# Mutations in a minibinder against a PsbP C-terminal domain-containing protein

The target was a PsbP C-terminal domain-containing protein from Flavobacteriaceae.

Target sequence: MKNLILIIILIPLLTIAQENKEIIKYEKDSYSLEYPSNWVLNDSGENGTKIFLYPTNSESSDIFTENINLIVQNLTDPTITLEKYKGLVEKQISGMLTEPKISSSEIENKNGLKCHQLIAEGKSGDYKFKTIIYTYLINKQIYSLTFVTLYDNYEKNHIESLRIMDSFNLTKN

Starting binder sequence: SKEKDEVIAKMKKFLDDKLARIPDSDEAEKAKYRALYEERKEEVLESKKPYTIFFPFLLQFAA

Folding the sequences together gives this model.
Amino acid sequence: MKNLILIIILIPLLTIAQENKEIIKYEKDSYSLEYPSNWVLNDSGENGTKIFLYPTNSESSDIFTENINLIVQNLTDPTITLEKYKGLVEKQISGMLTEPKISSSEIENKNGLKCHQLIAEGKSGDYKFKTIIYTYLINKQIYSLTFVTLYDNYEKNHIESLRIMDSFNLTKN
Amino acid sequence: SKEKDEVIAKMKKFLDDKLARIPDSDEAEKAKYRALYEERKEEVLESKKPYTIFFPFLLQFAA
Repeated sequence: MKNLILIIILIPLLTIAQENKEIIKYEKDSYSLEYPSNWVLNDSGENGTKIFLYPTNSESSDIFTENINLIVQNLTDPTITLEKYKGLVEKQISGMLTEPKISSSEIENKNGLKCHQLIAEGKSGDYKFKTIIYTYLINKQIYSLTFVTLYDNYEKNHIESLRIMDSFNLTKN
Repeated sequence: SKEKDEVIAKMKKFLDDKLARIPDSDEAEKAKYRALYEERKEEVLESKKPYTIFFPFLLQFAA
């Protein structure tokens, strides 16, 4: 009986010793995002993105790096609604991936911002991908915040990645 | 590589679809998207990670 009590006490102590990651706030003129310090943020315009964010411990393959990225587009056609834009994206994903599985819904992020969530998985070449896109239409701009990963790696980082995605906020105006 | 060729072919299809939605009289807008395509194609040709470039490209050409 005494030996079992000692084992139970040690288990809680081991869970307390978990490493805490620093949360970094990235803030631009109009938007912000929060991410753990084990991620690298590139805002140089790489790949045409406002933000390209990736984990340093990612098991990146030779053909792909798991990432979260932000794309901001000015609408030149003011008749484009968020629903129409979603339809355009779904069509392009279906043309890109074989065996596509696509679902979408309206969600609210942790900051009370409404967006469309698109969840897609499918194949290209010898690879299977999973992507989650949060799309915001704000002041005639489309903000597309995308998490993309290899399908087999999704379980490893999806909780942390979705927490980052959910932190998107408008900083003013 | 085969992955690079496949990605570039899909990117070209997205460009062609985008150009078809731009009025014929707006050559400046068409030239903008052609230049974006050429830049990303060069990045694919020089990169070992073509799918990393491909997913952002899809969204830039959707609307």

All structures and changes in binding described here are computational predictions, not experimental observations.

1. The first variant made the mutations E3R and K49Y in the starting binder, the initial baseline. E3 had touched target I63, while K49 had lain against target I63 and F64 and hydrogen-bonded to S60 and T65. Predicted affinity was lower. R3 gained a hydrogen bond to target Y127, but Y49 rested on target D62, I63 and F64 without either of the lysine's bonds. Losing these polar links may have outweighed the gain.

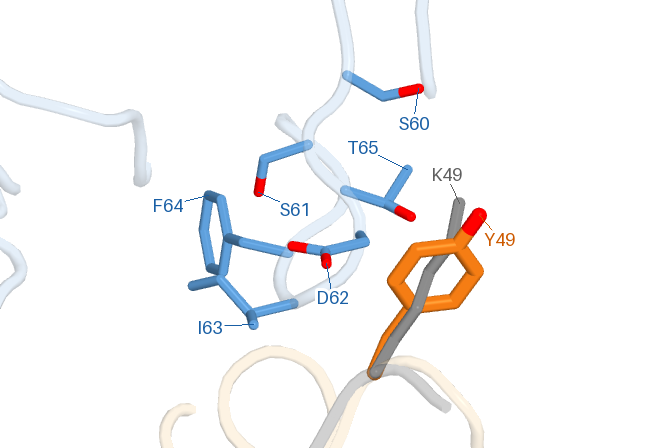
K49Y, with the old side chain in gray, the new one in orange and target residues S60 to T65 in blue. Dashes in these pictures mark polar contacts in a single prediction; some don't hold up in repeat predictions, and the text doesn't count them.

2. K49I and P50L replaced the same lysine and the proline that began helix 3, both of which had touched target I63. Predicted affinity was far lower. The binder could not be placed reliably on the target, so no contacts were available to explain the loss.

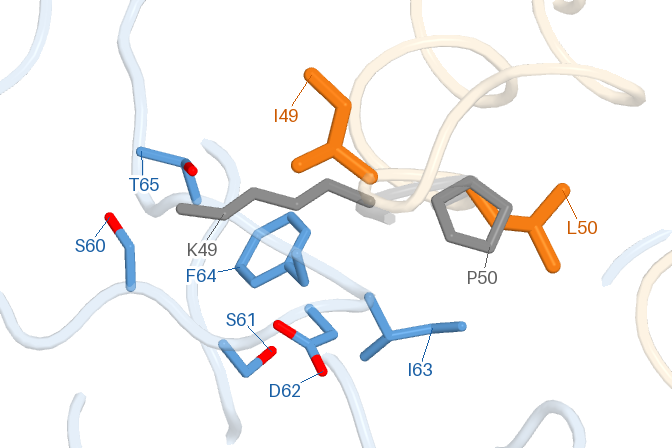
K49I and P50L beside target residues S60 to T65.

3. K49Y was next combined with L59V and Q60L. L59 had reached target I71, V89 and I133, while Q60 had touched target I71 and hydrogen-bonded to the G48 backbone. The variant had lower predicted affinity. Y49 again lacked the lysine's bonds, V59 reached only target I71, and L60 lost the bond to target G48. Any of these losses could have contributed.

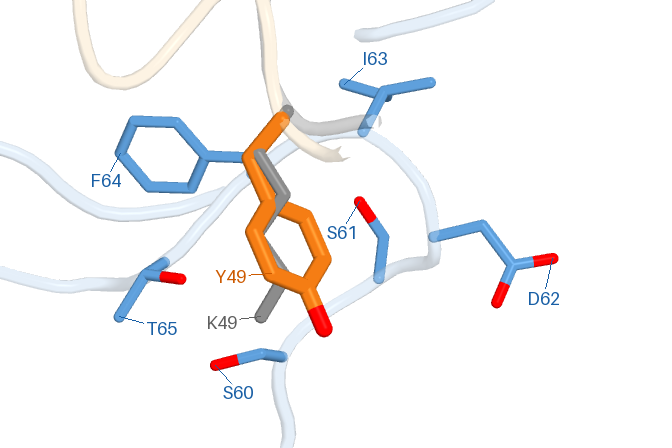
K49Y with target residues S60 to T65.

4. Q60N shortened, by one methylene group, a residue that had contacted target G48, I71 and Q73. This lowered predicted affinity. N60 kept all three partners, so the contacts did not explain the result, although a shorter amide might reach them with poorer geometry.

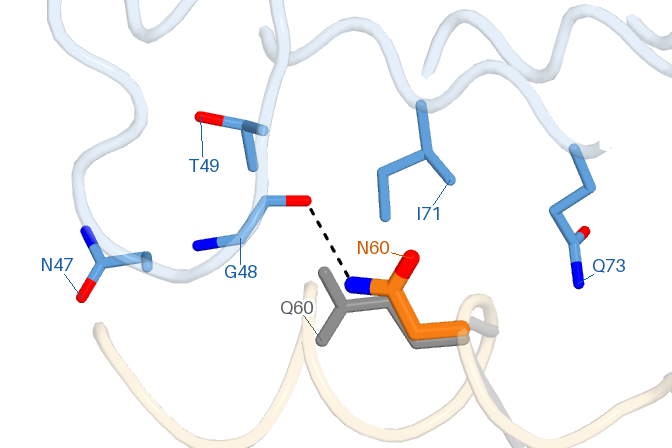
Q60N among target N47, G48, T49, I71 and Q73.

5. E6Q, F54V and F55R were made together. E6 had bonded to the backbone of target G125, F54 had touched target M96, and F55 had sat among target F64, M96, F129 and V148. Predicted affinity fell sharply. Q6 only grazed the target, V54 made no lasting contact, and R55 lay against target M96, F129 and V148. Placing a charge among these nonpolar side chains was probably costly, though its effect was not isolated.

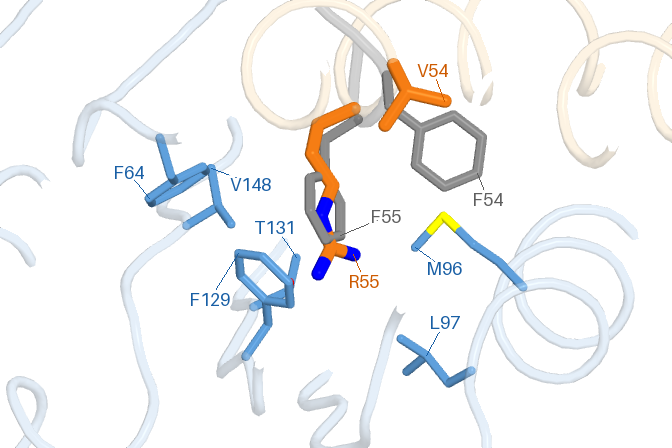
F55R and F54V near target F64, M96, F129 and V148.

6. F55E changed only the phenylalanine in that hydrophobic pocket. Predicted affinity was lower, and the starting design remained the baseline. E55 hydrogen-bonded to target N69 and T146 but gave up the ring's packing. The new bonds apparently did not repay the lost hydrophobic contact and the cost of stripping water from a carboxylate.

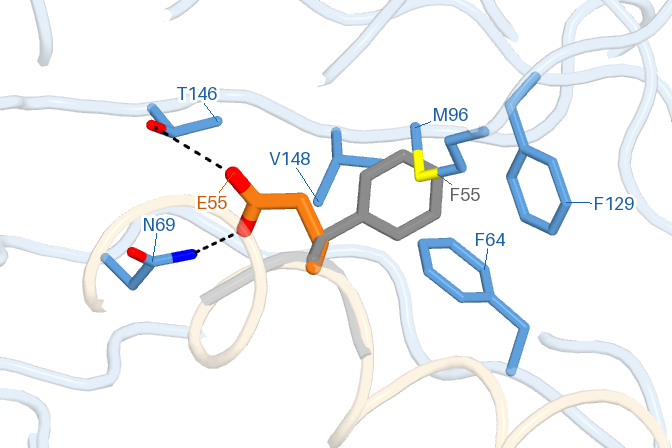
F55E with target F64, N69, M96, F129, T146 and V148.

7. F54L, F55I and L59I exchanged three hydrophobic residues of helix 3. Both phenylalanines had touched target M96, and L59 had spanned target I71, V89 and I133. Predicted affinity was higher, and all three mutations entered the baseline. L54 stayed on target M96, I55 touched target M96 and V148, and I59 lay against target strand residues I71, S144 and T146. The set may have seated the helix better while keeping its face nonpolar, but no single mutation could be credited.

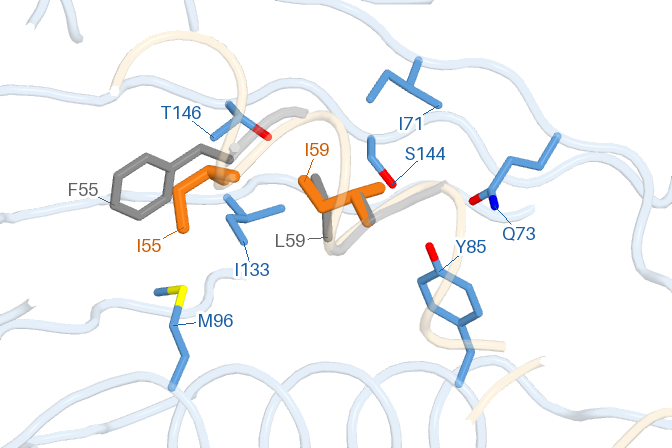
L59I and F55I near target I71, Q73, M96, I133, S144 and T146.

8. I55W and P56I followed. I55 had contacted target M96 and V148, and P56 only target T49. Predicted affinity rose, and both were carried forward. W55 extended the packing to target L97, F129 and T131, while I56 added target N47 and F52. The large indole probably filled the pocket more fully, and replacing proline may also have made the helix more regular. The two contributions were not separated.

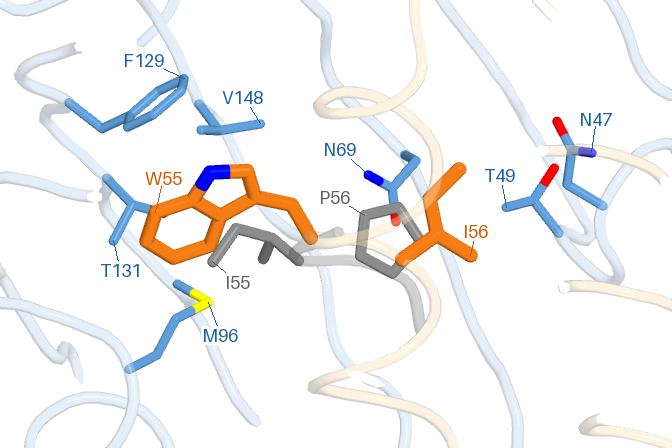
I55W and P56I with target N47, T49, M96, F129, T131 and V148.

9. F14T and Y51W altered two aromatic residues. F14, in helix 1, had covered target Q92 and M96, while Y51 had nestled among target I63, F64, S124, Y127 and F129. Predicted affinity was about the same, so the baseline stood. T14 merely brushed target Q92, whereas W51 kept the tyrosine's partners and added target G125. Either both changes were tolerated or their effects cancelled.

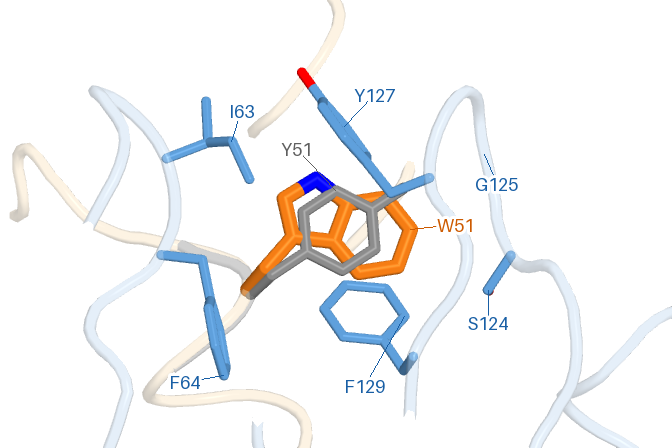
Y51W among target I63, F64, S124, G125, Y127 and F129.

10. F14L alone replaced the ring lying on target Q92 and M96. Predicted affinity hardly moved, and the mutation was not kept. L14 touched only target Q92, which suggested that contact with target M96 was dispensable from this position.

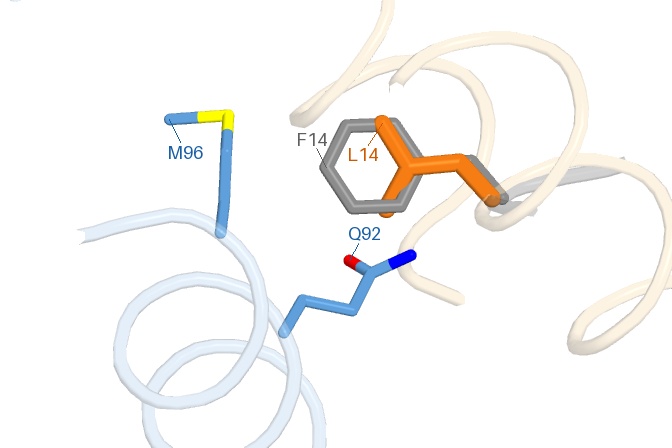
F14L beside target Q92 and M96.

11. I59M put a longer, unbranched side chain where the baseline's isoleucine touched target I71. There was no appreciable change in predicted affinity, and I59 stayed. M59 reached target V89 and I133 instead, apparently trading one hydrophobic contact for others of similar worth.

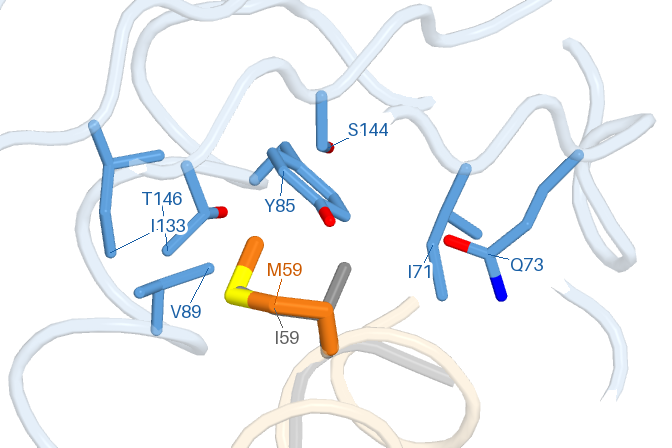
I59M near target I71, V89 and I133.

12. I56M replaced the isoleucine resting on target N47, T49 and F52. The variant roughly matched the baseline in predicted affinity and was not adopted. M56 preserved those contacts and added target N69, so this site seemed to accept either nonpolar shape.

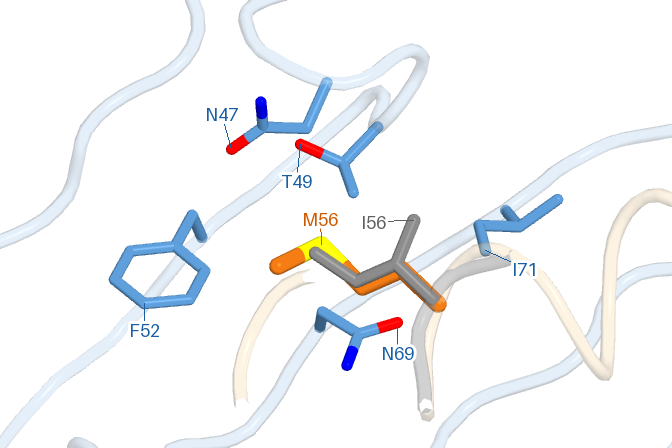
I56M with target N47, T49, F52, N69 and I71.

13. R40Y, W55F and I59K were combined. R40, in helix 2, had touched target N47, W55 had occupied the hydrophobic pocket, and I59 had contacted target I71. Predicted affinity was much lower. Y40 bonded to the backbone of target N47, F55 lost target L97, and K59 hydrogen-bonded to target N69 and T146. Partial burial of the lysine's charge was a plausible cause, echoing F55E, though the other mutations could have shared in the loss.

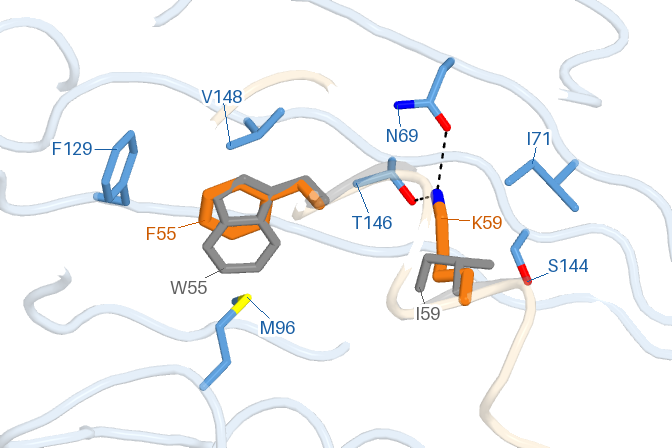
W55F and I59K near target N69, I71, M96, F129, T146 and V148.

14. S1N and A62L accompanied W55F. S1 had no persistent target contact, A62 had touched target Y85 and V89, and W55 had reached across the pocket to target L97. Predicted affinity came out lower, leaving the baseline in place. N1 remained free of the target, F55 again lost target L97, and L62 added target L88 and Q92. The contacts did not single out a cause, but broader packing at position 62 was evidently no guarantee of improvement.

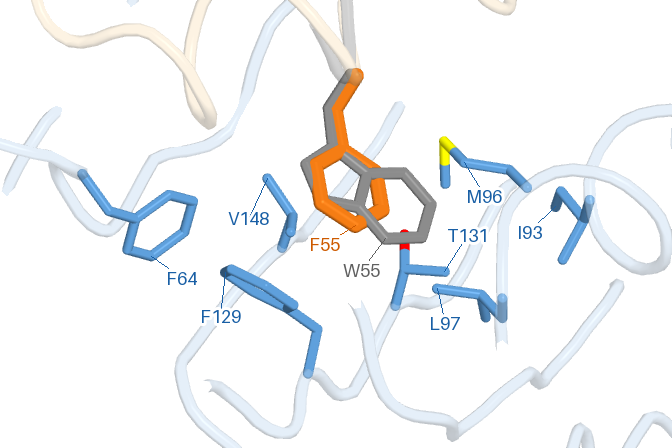
W55F among target M96, L97, F129, T131 and V148.

15. F57A removed a helix 3 ring that had made no sustained contact with the target. Predicted affinity was higher, and this variant became the baseline. A57 also stayed off the target, but hydrogen bonds appeared from binder K10 to target S124 and from the binder L58 backbone to target Q92. Both had also appeared in variant 14, so they were not a sufficient explanation. The benefit may have been indirect, through the packing of the binder's own helices.

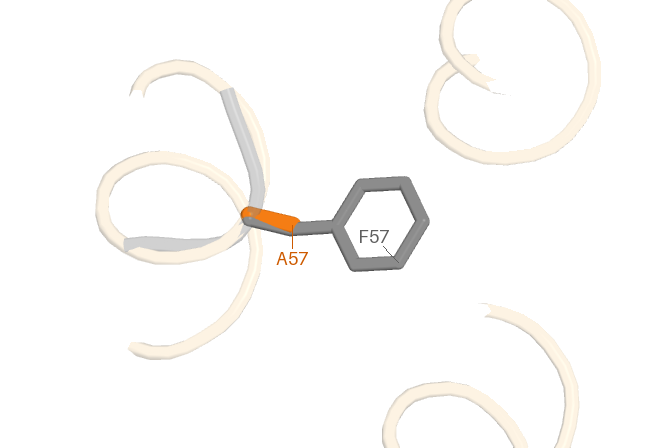
F57A, with no target residue close enough to be drawn.

16. Y51F and W55F placed phenylalanine at two sites flanking target F129. Y51 had also touched target I63, F64, S124 and Y127, and W55 target M96, L97, T131 and V148. Predicted affinity was essentially unchanged, and neither mutation was retained. F51 kept all its partners, while F55 lost only target L97. In this setting, neither the tyrosine hydroxyl nor the larger indole seemed essential.

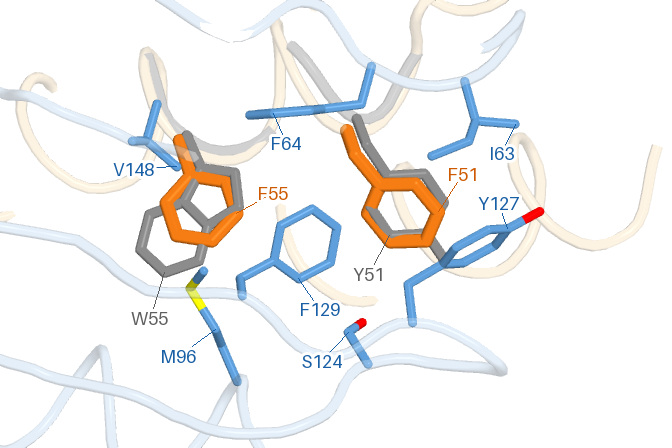
Y51F and W55F with target I63, F64, M96, Y127, F129 and V148.

17. F14D, L54I and W55Y changed three residues that had all touched target M96. Predicted affinity dropped far below that of the baseline. D14 scarcely reached target Q92, I54 stayed on target M96, and Y55 kept the pocket contacts except target L97. A carboxylate near the hydrophobic patch or a hydroxyl within it could have carried a desolvation penalty, but the variant did not distinguish these from an effect of L54I.

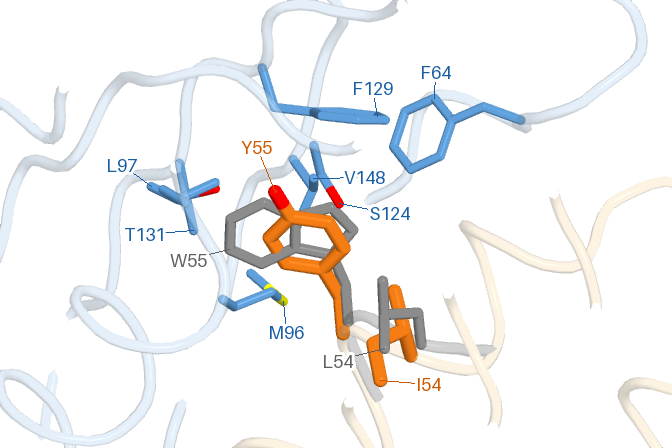
W55Y and L54I near target M96, L97, F129, T131 and V148.

18. K49N, T52I and A62L came next. K49 had hydrogen-bonded to target S61 and T65, T52 had touched target F52 and bonded to the T65 backbone, and A62 had rested on target V89. Predicted affinity stayed about level, and the baseline was kept. N49 bonded to the backbone of target I63 and F64, I52 exchanged its bond for packing on target F64 and T65, and L62 spread over target Y85, L88, V89 and Q92. Binder Y51 lost its backbone bond to target I63, so gains and losses may have balanced.

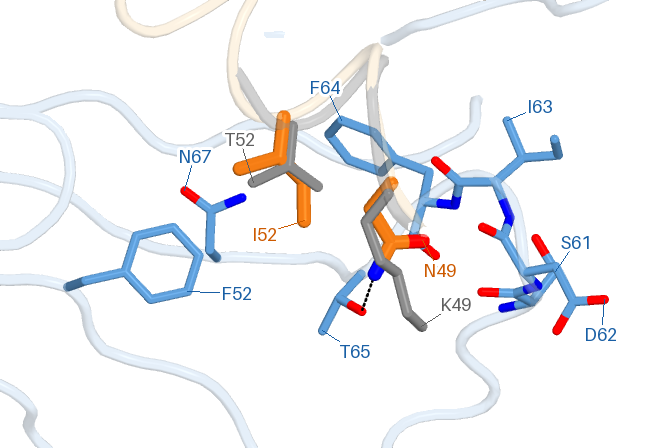
K49N and T52I beside target F52, S61, I63, F64 and T65.

19. L58F enlarged a residue lying against target I93 and M96. Little changed in predicted affinity, and L58 was retained. F58 added packing on target V89 and Q92, while binder A62 lost its contact with target V89. The ring may simply have taken over surface that was already covered.

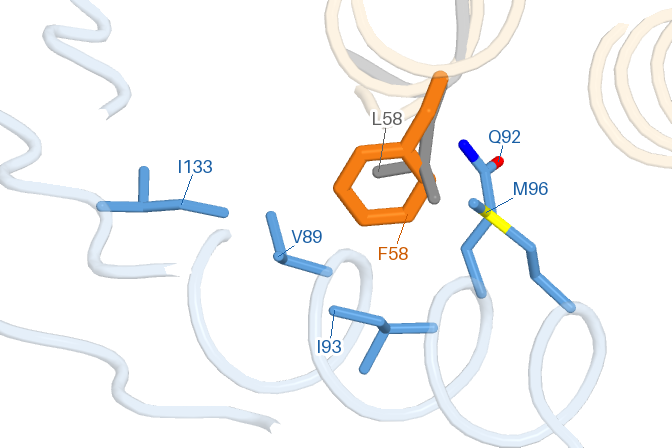
L58F with target V89, Q92, I93, M96 and I133.

The best design overall was variant 15, which differed from the start by F54L, F55W, P56I, F57A and L59I. Its predicted affinity was far higher than that of the starting binder, and its interface was modelled with confidence.

Final binder sequence: SKEKDEVIAKMKKFLDDKLARIPDSDEAEKAKYRALYEERKEEVLESKKPYTILWIALIQFAA

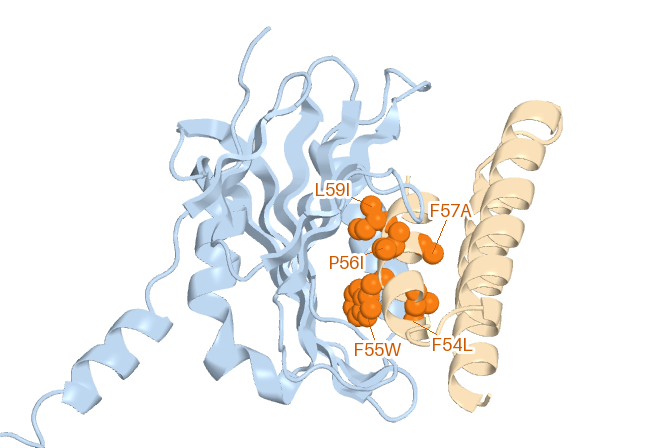
The final complex, with the target in pale blue, the binder in pale orange and side chains that differ from the start as orange spheres.

Against this target, the predictions favored a largely hydrophobic face on binder helix 3. At its center, position 55 suited a large nonpolar side chain against target M96, F129 and V148. The best design used tryptophan, although phenylalanine was comparable in one combination. An aromatic ring at 51 fitted between the target loops bearing I63 and Y127, and leucines at 54 and 58 covered target M96, with phenylalanine also accepted at 58. Isoleucine and methionine served about equally at 56 and 59. At 57, which lacked steady target contact, alanine was preferred to phenylalanine.

At the edges, the predictions favored polar residues: glutamine over asparagine at 60 and, judging from combined mutations, lysine or asparagine at 49 to hydrogen-bond with the target loop around I63. They argued against a charge at 55 and, less directly, against charges at 14 and 59, tyrosine at 55, and tyrosine or isoleucine at 49. Extra contacts alone did not reliably raise predicted affinity, and new hydrogen bonds did not rescue variants that replaced a central hydrophobic residue with a charged one.